The starting design is a nanobody that lies across the helices of a hemerythrin-like domain-containing protein from Arhodomonas sp. KWT, touching it with all three CDR loops.

Target: MGFLHQLREEQAAIRERLDALERGLAAFHAADHPDARALHDDTLALVQALLPHHVHETQALARCLAAHEGNGRAEALRRAAERVLECGQALLEQLEDIEEDIVIPRDRLPTLGERFITVTREQLRREEQELLDAAEDTLSAGEWRRLAKSHTGATADRG

Starting nanobody: QVQLVESGGGLAKPGGSLRLSCVATGTDIILNVAGWYRQAPGKDRELVAEISVFDKINYADSVKGRFTISRDDAKNAVYLQMSDLKSEDTAVYYCNIRNGFIPSKRLPNIDYWGQGTRVTVSS

Numbering runs sequentially along each chain and follows no antibody scheme. The structures and the changes in binding all come from a model's prediction for each variant, not from measurement.

In CDR1, D28 forms a salt bridge with target R158, while I30 and L31 cover target L51, P52, V55 and H56. In CDR2, F54 rests against target V55, R78, A81, E82 and L85. In CDR3, F101 and L107 meet a stretch that includes target L44, V47 and L85, and K105 and R106 pair with the target's acidic E100, D41 and E99. Each step changes the parent, meaning the best design so far.

Step 1 is L31->R + F101->L. L31 lies against target L51, P52 and V55, and F101 against target V47, L85 and Q89. Probably, the pair leaves the binder holding the target less tightly, and the parent stays. The model cannot place this variant reliably, so its contacts are unknown. A charge on a nonpolar patch and the loss of an aromatic ring are both plausible causes.

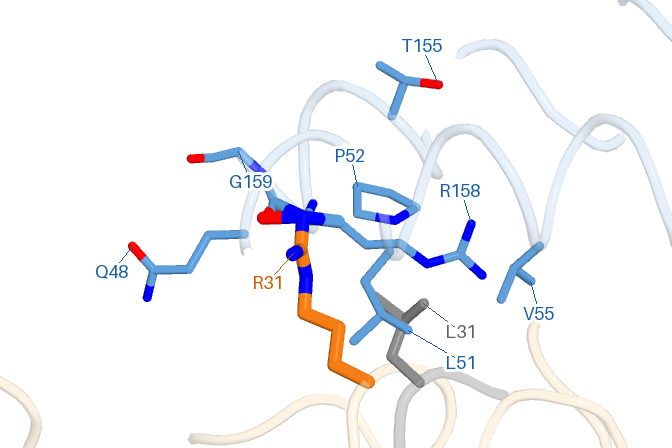
L31->R near target L51, P52 and V55, with the old side chain in gray, the new one in orange and target residues in blue. Here and below, any dashes link polar atoms that lie close in one sampled model; some don't hold up in repeat predictions, and the text doesn't count them.

Step 2 is V53->I in CDR2, where the valine only grazes target L51 and V55. If the binder takes on this change, its engagement with the target will likely be preserved, and the parent stays. Isoleucine grazes the same residues, so the extra carbon appears to find little to cover. F54 loses a backbone hydrogen bond to target R78 at no evident cost.

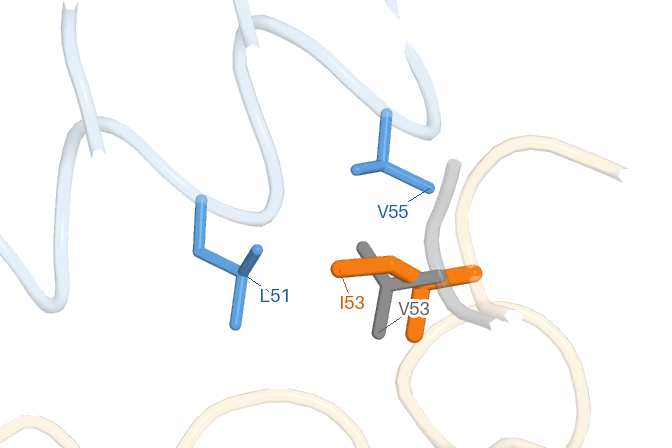
V53->I beside target L51 and V55.

Step 3 is P103->R, at a CDR3 proline with no consistent target contact. Here the change raises predicted binding, and the variant becomes the parent. R103 forms a salt bridge with target E93 and a backbone hydrogen bond to target Q89. Binder I102 settles against target V47 and Q48, and framework D73 gains a backbone hydrogen bond to target R158, though F54 loses its bond to target R78. Arginine probably suits this acidic surface, and removing proline may also let the loop reseat.

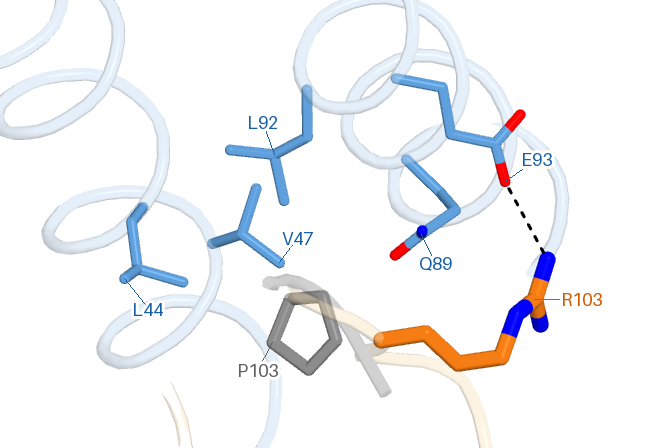
P103->R with target L44, V47, Q89, L92 and E93.

Step 4 is F54->Y + R106->D. F54 contacts target H54, R78, A81, E82 and L85. R106 bridges to target D41 and E99 and hydrogen-bonds to target H40 and the backbone of R37. The pair probably leaves the binder attached less tightly, so it is dropped. D106 pairs with target R37, but gives up the earlier salt bridges and sits near the like charge of target D41. Y54 loses target H54. The charge reversal is a likely culprit, though it is not tested alone.

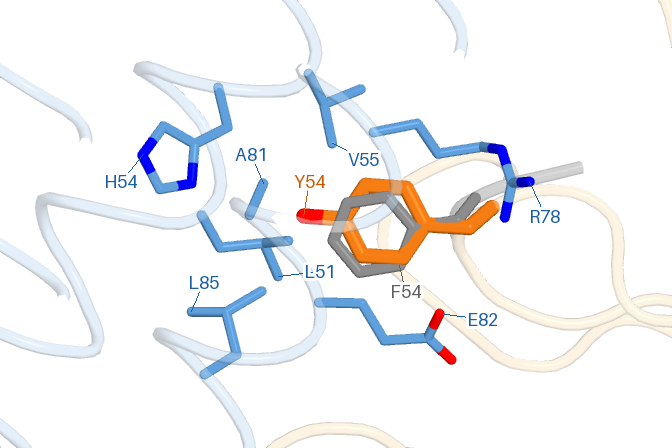
F54->Y among target H54, R78, A81, E82 and L85.

Step 5 is I30->F, where the isoleucine leans on target V55. With this change, engagement is expected to hold steady, and the parent stays. The ring reaches target H56 as well as V55, which suggests that extra nonpolar coverage here is worth little.

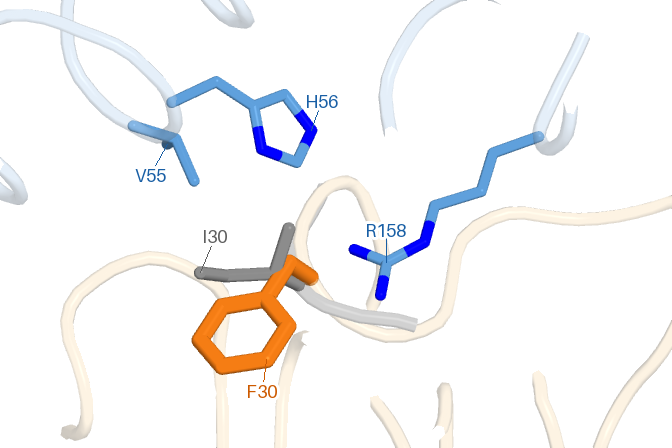
I30->F near target V55, H56 and R158.

Step 6 is V53->P + I102->V. V53 brushes target L51 and V55, and I102 sits against target V47, Q48 and L51. Here the pair keeps predicted binding level and is not carried forward. P53 makes the same light contacts, while the shorter V102 retains only target V47. F54 picks up target L51, and binder K56 loses its salt bridge with target E82. The gains and losses may simply offset each other.

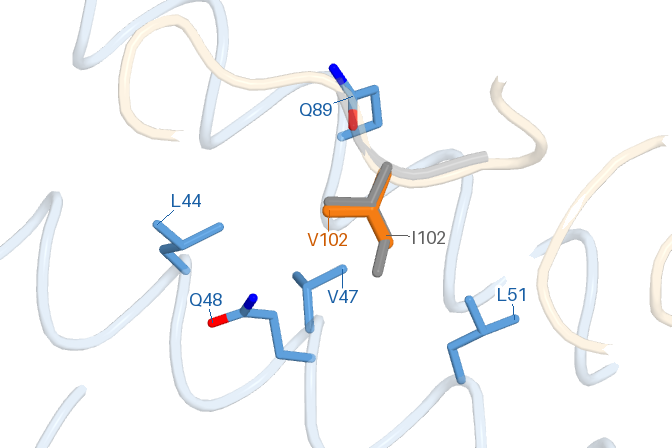
I102->V with target L44, V47, Q48 and L51.

Step 7 is K56->R in CDR2, at the lysine that pairs with target E82. Probably, this leaves the binder gripping the target about as tightly, and the parent stays. R56 finds no lasting partner, while F101 gains contact with target E82. The salt bridge seems dispensable in this parent.

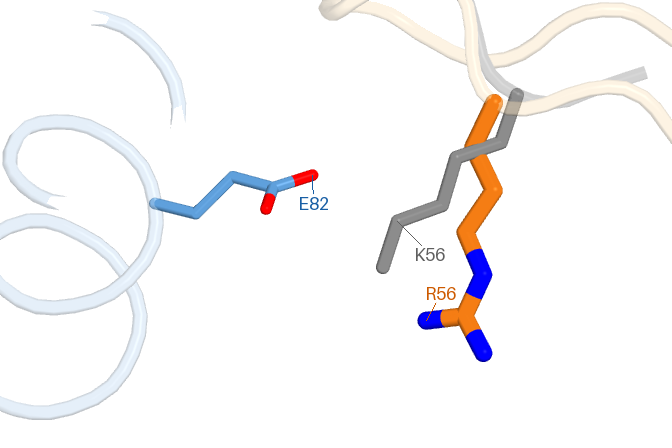
K56->R beside target E82.

Step 8 is I30->S, again replacing the isoleucine that rests on target V55. If the binder takes on serine, its engagement will likely be enhanced, and this variant becomes the parent. S30 makes only glancing contact with target V55 and H56, so the contacts do not explain the gain. A small polar residue may let CDR1 sit more comfortably, although phenylalanine was tolerated too.

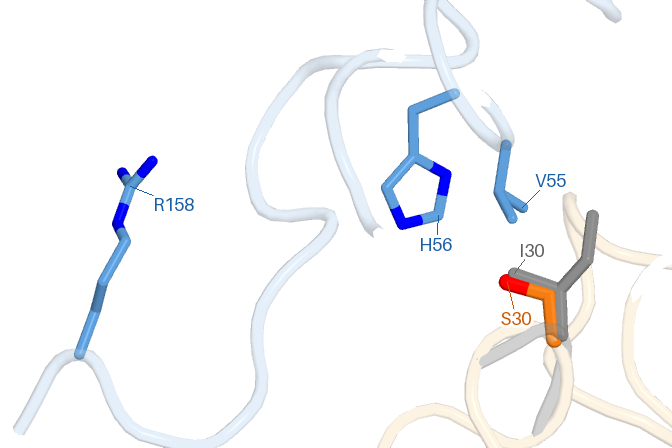
I30->S near target V55, H56 and R158.

Step 9 is S30->R + L107->F. S30 skims target V55 and H56, and L107 lies against target L44. Here the pair sharply lowers predicted binding and is discarded. R30 contacts target H56 and hydrogen-bonds to it and to the backbone of target A154, while F107 covers target L44 and Q48. However, D28 loses a hydrogen bond to target H56, and L31 leaves target P52. The new contacts may come at the expense of CDR1's fit, but either change could be responsible.

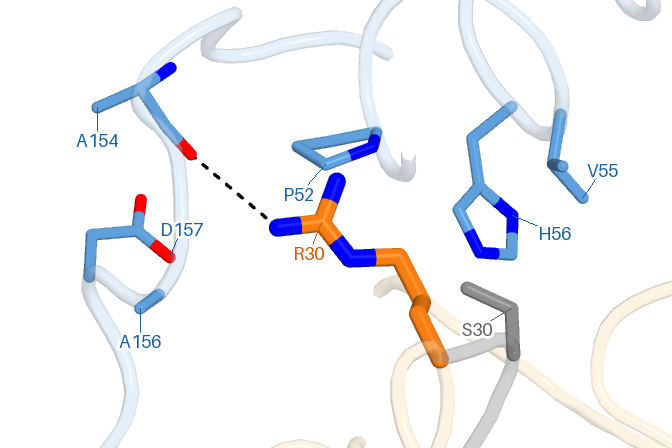
S30->R with target P52, V55, H56 and A154.

Step 10 is F101->Y + I102->P. F101 now touches target L85 and E86, and I102 touches target V47, Q48 and L51. Together the changes probably leave the binder holding on more tightly, and both enter the parent. Y101 adds target Q89, and P102 lies against target L44, V47 and Q48. R103 also settles against target Q89, and F54 regains its backbone hydrogen bond to target R78. Tyrosine may suit the polar border of this patch while proline steadies the loop, but their shares cannot be separated.

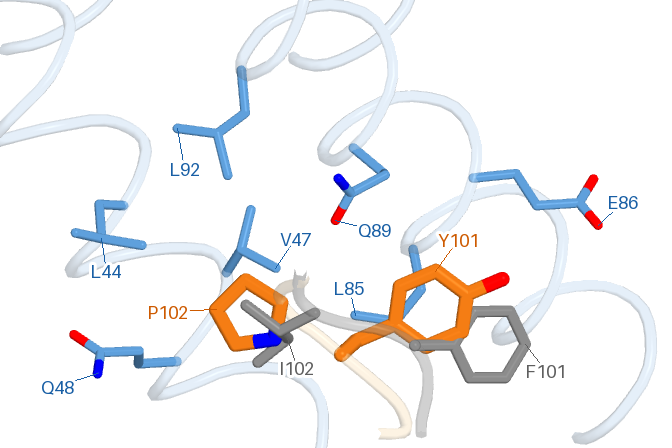
F101->Y + I102->P with target L44, V47, Q48, L85, E86 and Q89.

Step 11 is K56->R in the new parent, where the lysine both rests on and pairs with target E82. If the binder takes on arginine, its engagement will likely be unchanged, so the parent stays. R56 keeps both interactions but approaches the positive target R79, and binder D55 loses a salt bridge with target R63. The two basic side chains appear roughly interchangeable here.

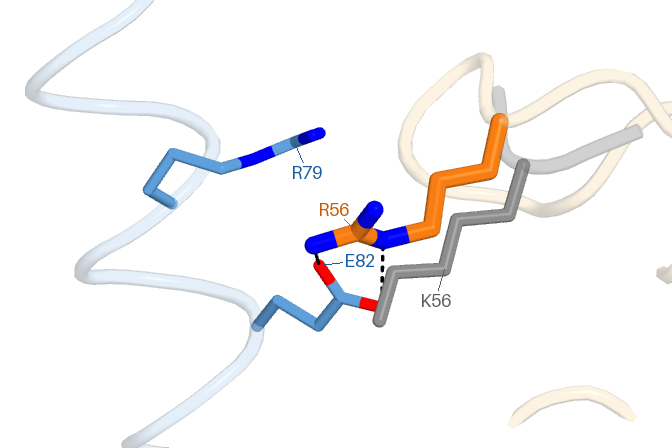
K56->R near target R79 and E82.

Step 12 is Y101->W, replacing the ring that spans target L85, E86 and Q89. Here the change lowers predicted binding steeply and is dropped. W101 shifts to target V47, L51 and L85. P102 gains target L92 and R103 pairs with target E93, but L31 loses target V55, and F54 loses target R78 and A81. The larger ring probably wedges into the nonpolar patch and unseats the other loops.

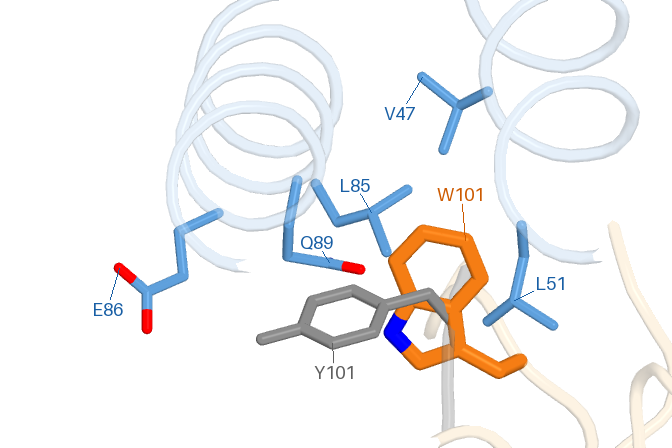
Y101->W among target V47, L51, L85, E86 and Q89.

Step 13 is F54->Y + P102->W. F54 lies against target R78, A81, E82 and L85, with its backbone hydrogen bond to R78, and P102 covers target L44, V47 and Q48. Probably, the pair leaves the binder attached far less tightly, and the parent stays. Y54 gains target H54 and V55 but loses target L85 and the hydrogen bond. W102 moves onto target V47, L51 and L85, and Y101 loses target Q89. This resembles the crowding in step 12, though tyrosine may contribute.

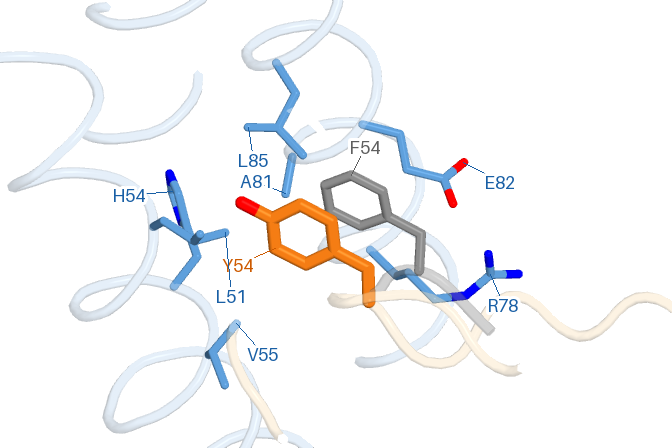
F54->Y with target H54, V55, R78, A81, E82 and L85.

Step 14 is L31->W + P102->F. L31 spans target L51, P52, V55 and H56, and P102 sits on target L44, V47 and Q48. With both changes, engagement will likely be badly impaired, and neither is kept. W31 retains only target P52, and F102 shifts to target V47, L51, L85 and Q89. The links from D28 to target H56 and from K56 to target E82 disappear, as does F54's hydrogen bond. Added bulk at either site may push the loops out of place.

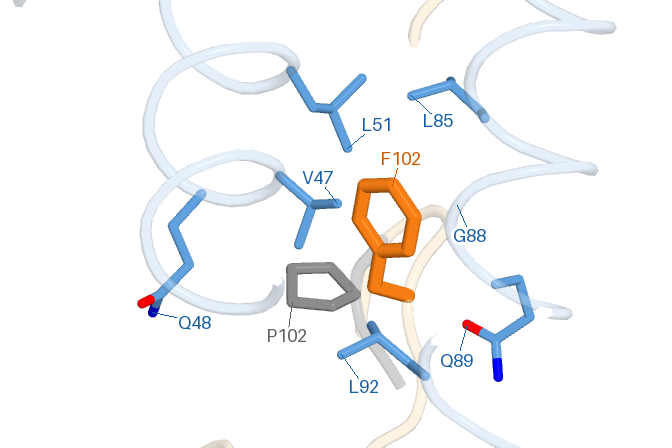
P102->F near target V47, L51, L85 and Q89.

Step 15 is D28->P + S104->T. D28 hydrogen-bonds to target H56, and S104 to target E96. Here the pair lowers predicted binding, and the parent stays. T104 keeps its hydrogen bond, whereas P28 loses the bond to target H56 and rests against target R158. That points tentatively to the loss of aspartate, though threonine is not tested separately.

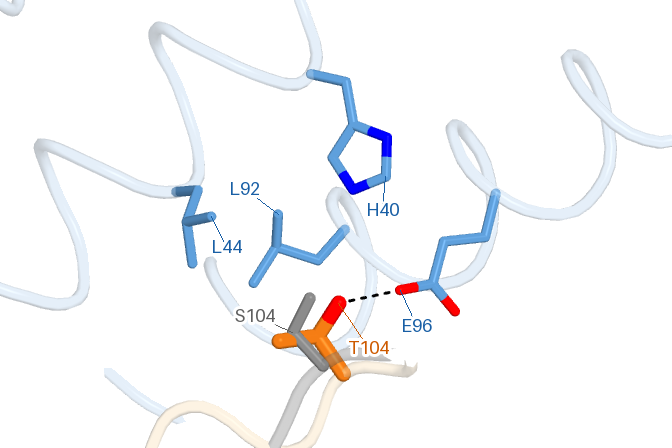
S104->T with target H40, L44, L92 and E96.

Step 16 is V53->P + K56->R. V53 now lies against target L51, and K56 rests on and pairs with target E82. The pair probably leaves the binder holding the target more tightly, and it becomes the parent. P53 keeps target L51 and R56 keeps the salt bridge, while binder D55 loses its pairing with target R63, so the contacts offer no explanation. Arginine alone was neutral in this parent, which implicates proline or the combination. Proline may stiffen CDR2, although it brought no gain alongside I102->V in step 6.

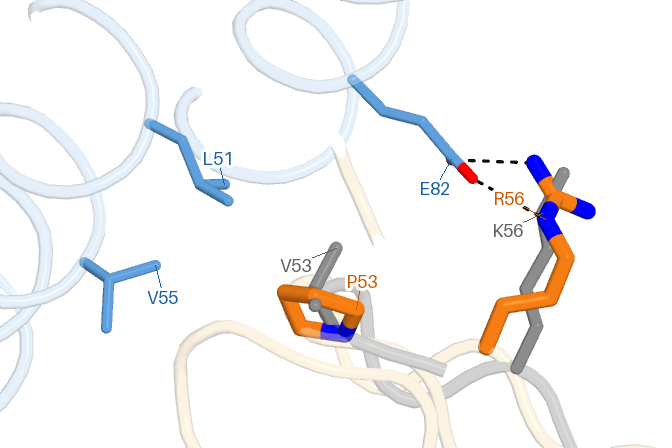
V53->P + K56->R with target L51, V55 and E82.

Step 17 is D28->G + F54->Y. D28 hydrogen-bonds to target H56 and pairs with target R158. F54 nestles among target L51, H54, R78, A81, E82 and L85. If the binder takes on both changes, its engagement will likely be severely impaired, so the parent stays. G28 makes no stable contact, D73 loses its bond to target R158, and R103 no longer rests on target Q89. Y54 keeps most of its surroundings, trading target E82 for V55. Losing the aspartate seems the larger disruption, but tyrosine may share the cost.

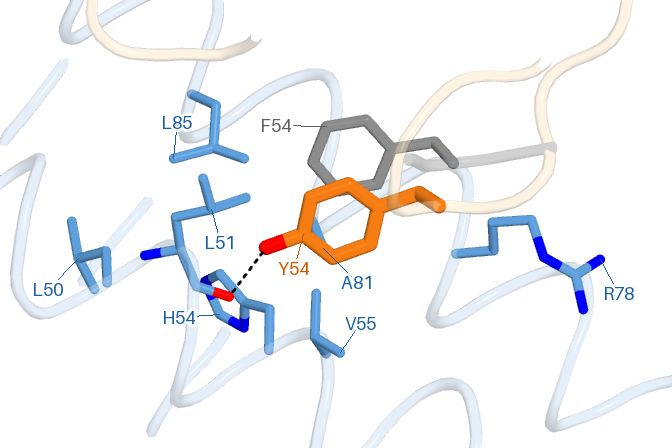
F54->Y among target L51, H54, V55, R78, A81 and L85.

The best design comes from step 16 and carries I30->S + V53->P + K56->R + F101->Y + I102->P + P103->R. It is predicted to bind far better than the start, with a confidently modelled interface.

Final nanobody: QVQLVESGGGLAKPGGSLRLSCVATGTDISLNVAGWYRQAPGKDRELVAEISPFDRINYADSVKGRFTISRDDAKNAVYLQMSDLKSEDTAVYYCNIRNGYPRSKRLPNIDYWGQGTRVTVSS

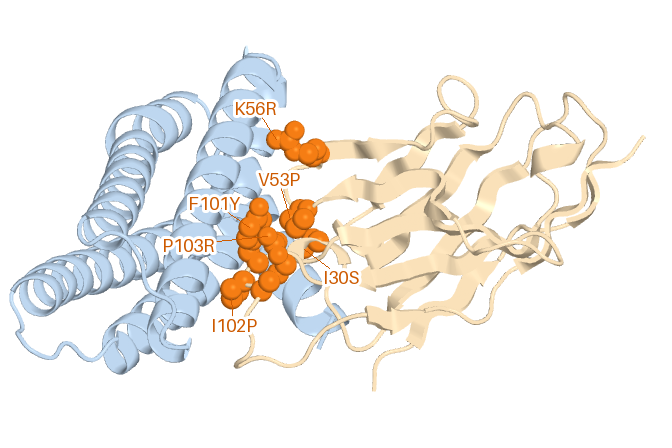
The final complex, with the target in pale blue, the binder in pale orange and the side chains that differ from the start as orange spheres.

Against this target, the predictions favor a closely fitted nonpolar center. Binder L31 covers target L51, P52, V55 and H56, and F54 sits between target H54, R78, A81 and L85. Y101 lies along target L85, E86 and Q89, with the compact P102 over target L44, V47 and Q48. They also favor a small polar residue at binder position 30 and, together with R56, proline at 53.

Around that center, they favor complementary charge. Basic residues at binder positions 103, 105 and 106 suit the target's acidic D41, E93, E96, E99 and E100, although R103's bridge to E93 is absent from the final model. Binder R56 pairs with target E82, D55 with target R78, and D28 with target R158 while also hydrogen-bonding to target H56.

The clearest thing to avoid is tryptophan at binder position 101, which is predicted to weaken binding greatly on its own. Other warnings come only from paired changes: large aromatics at 102, arginine or tryptophan at 31, tyrosine at 54, an acid at 106, arginine at 30 with phenylalanine at 107, and loss of aspartate at 28. Extra bulk often gains local contacts while costing others, and the predictions favor keeping all three loops seated together.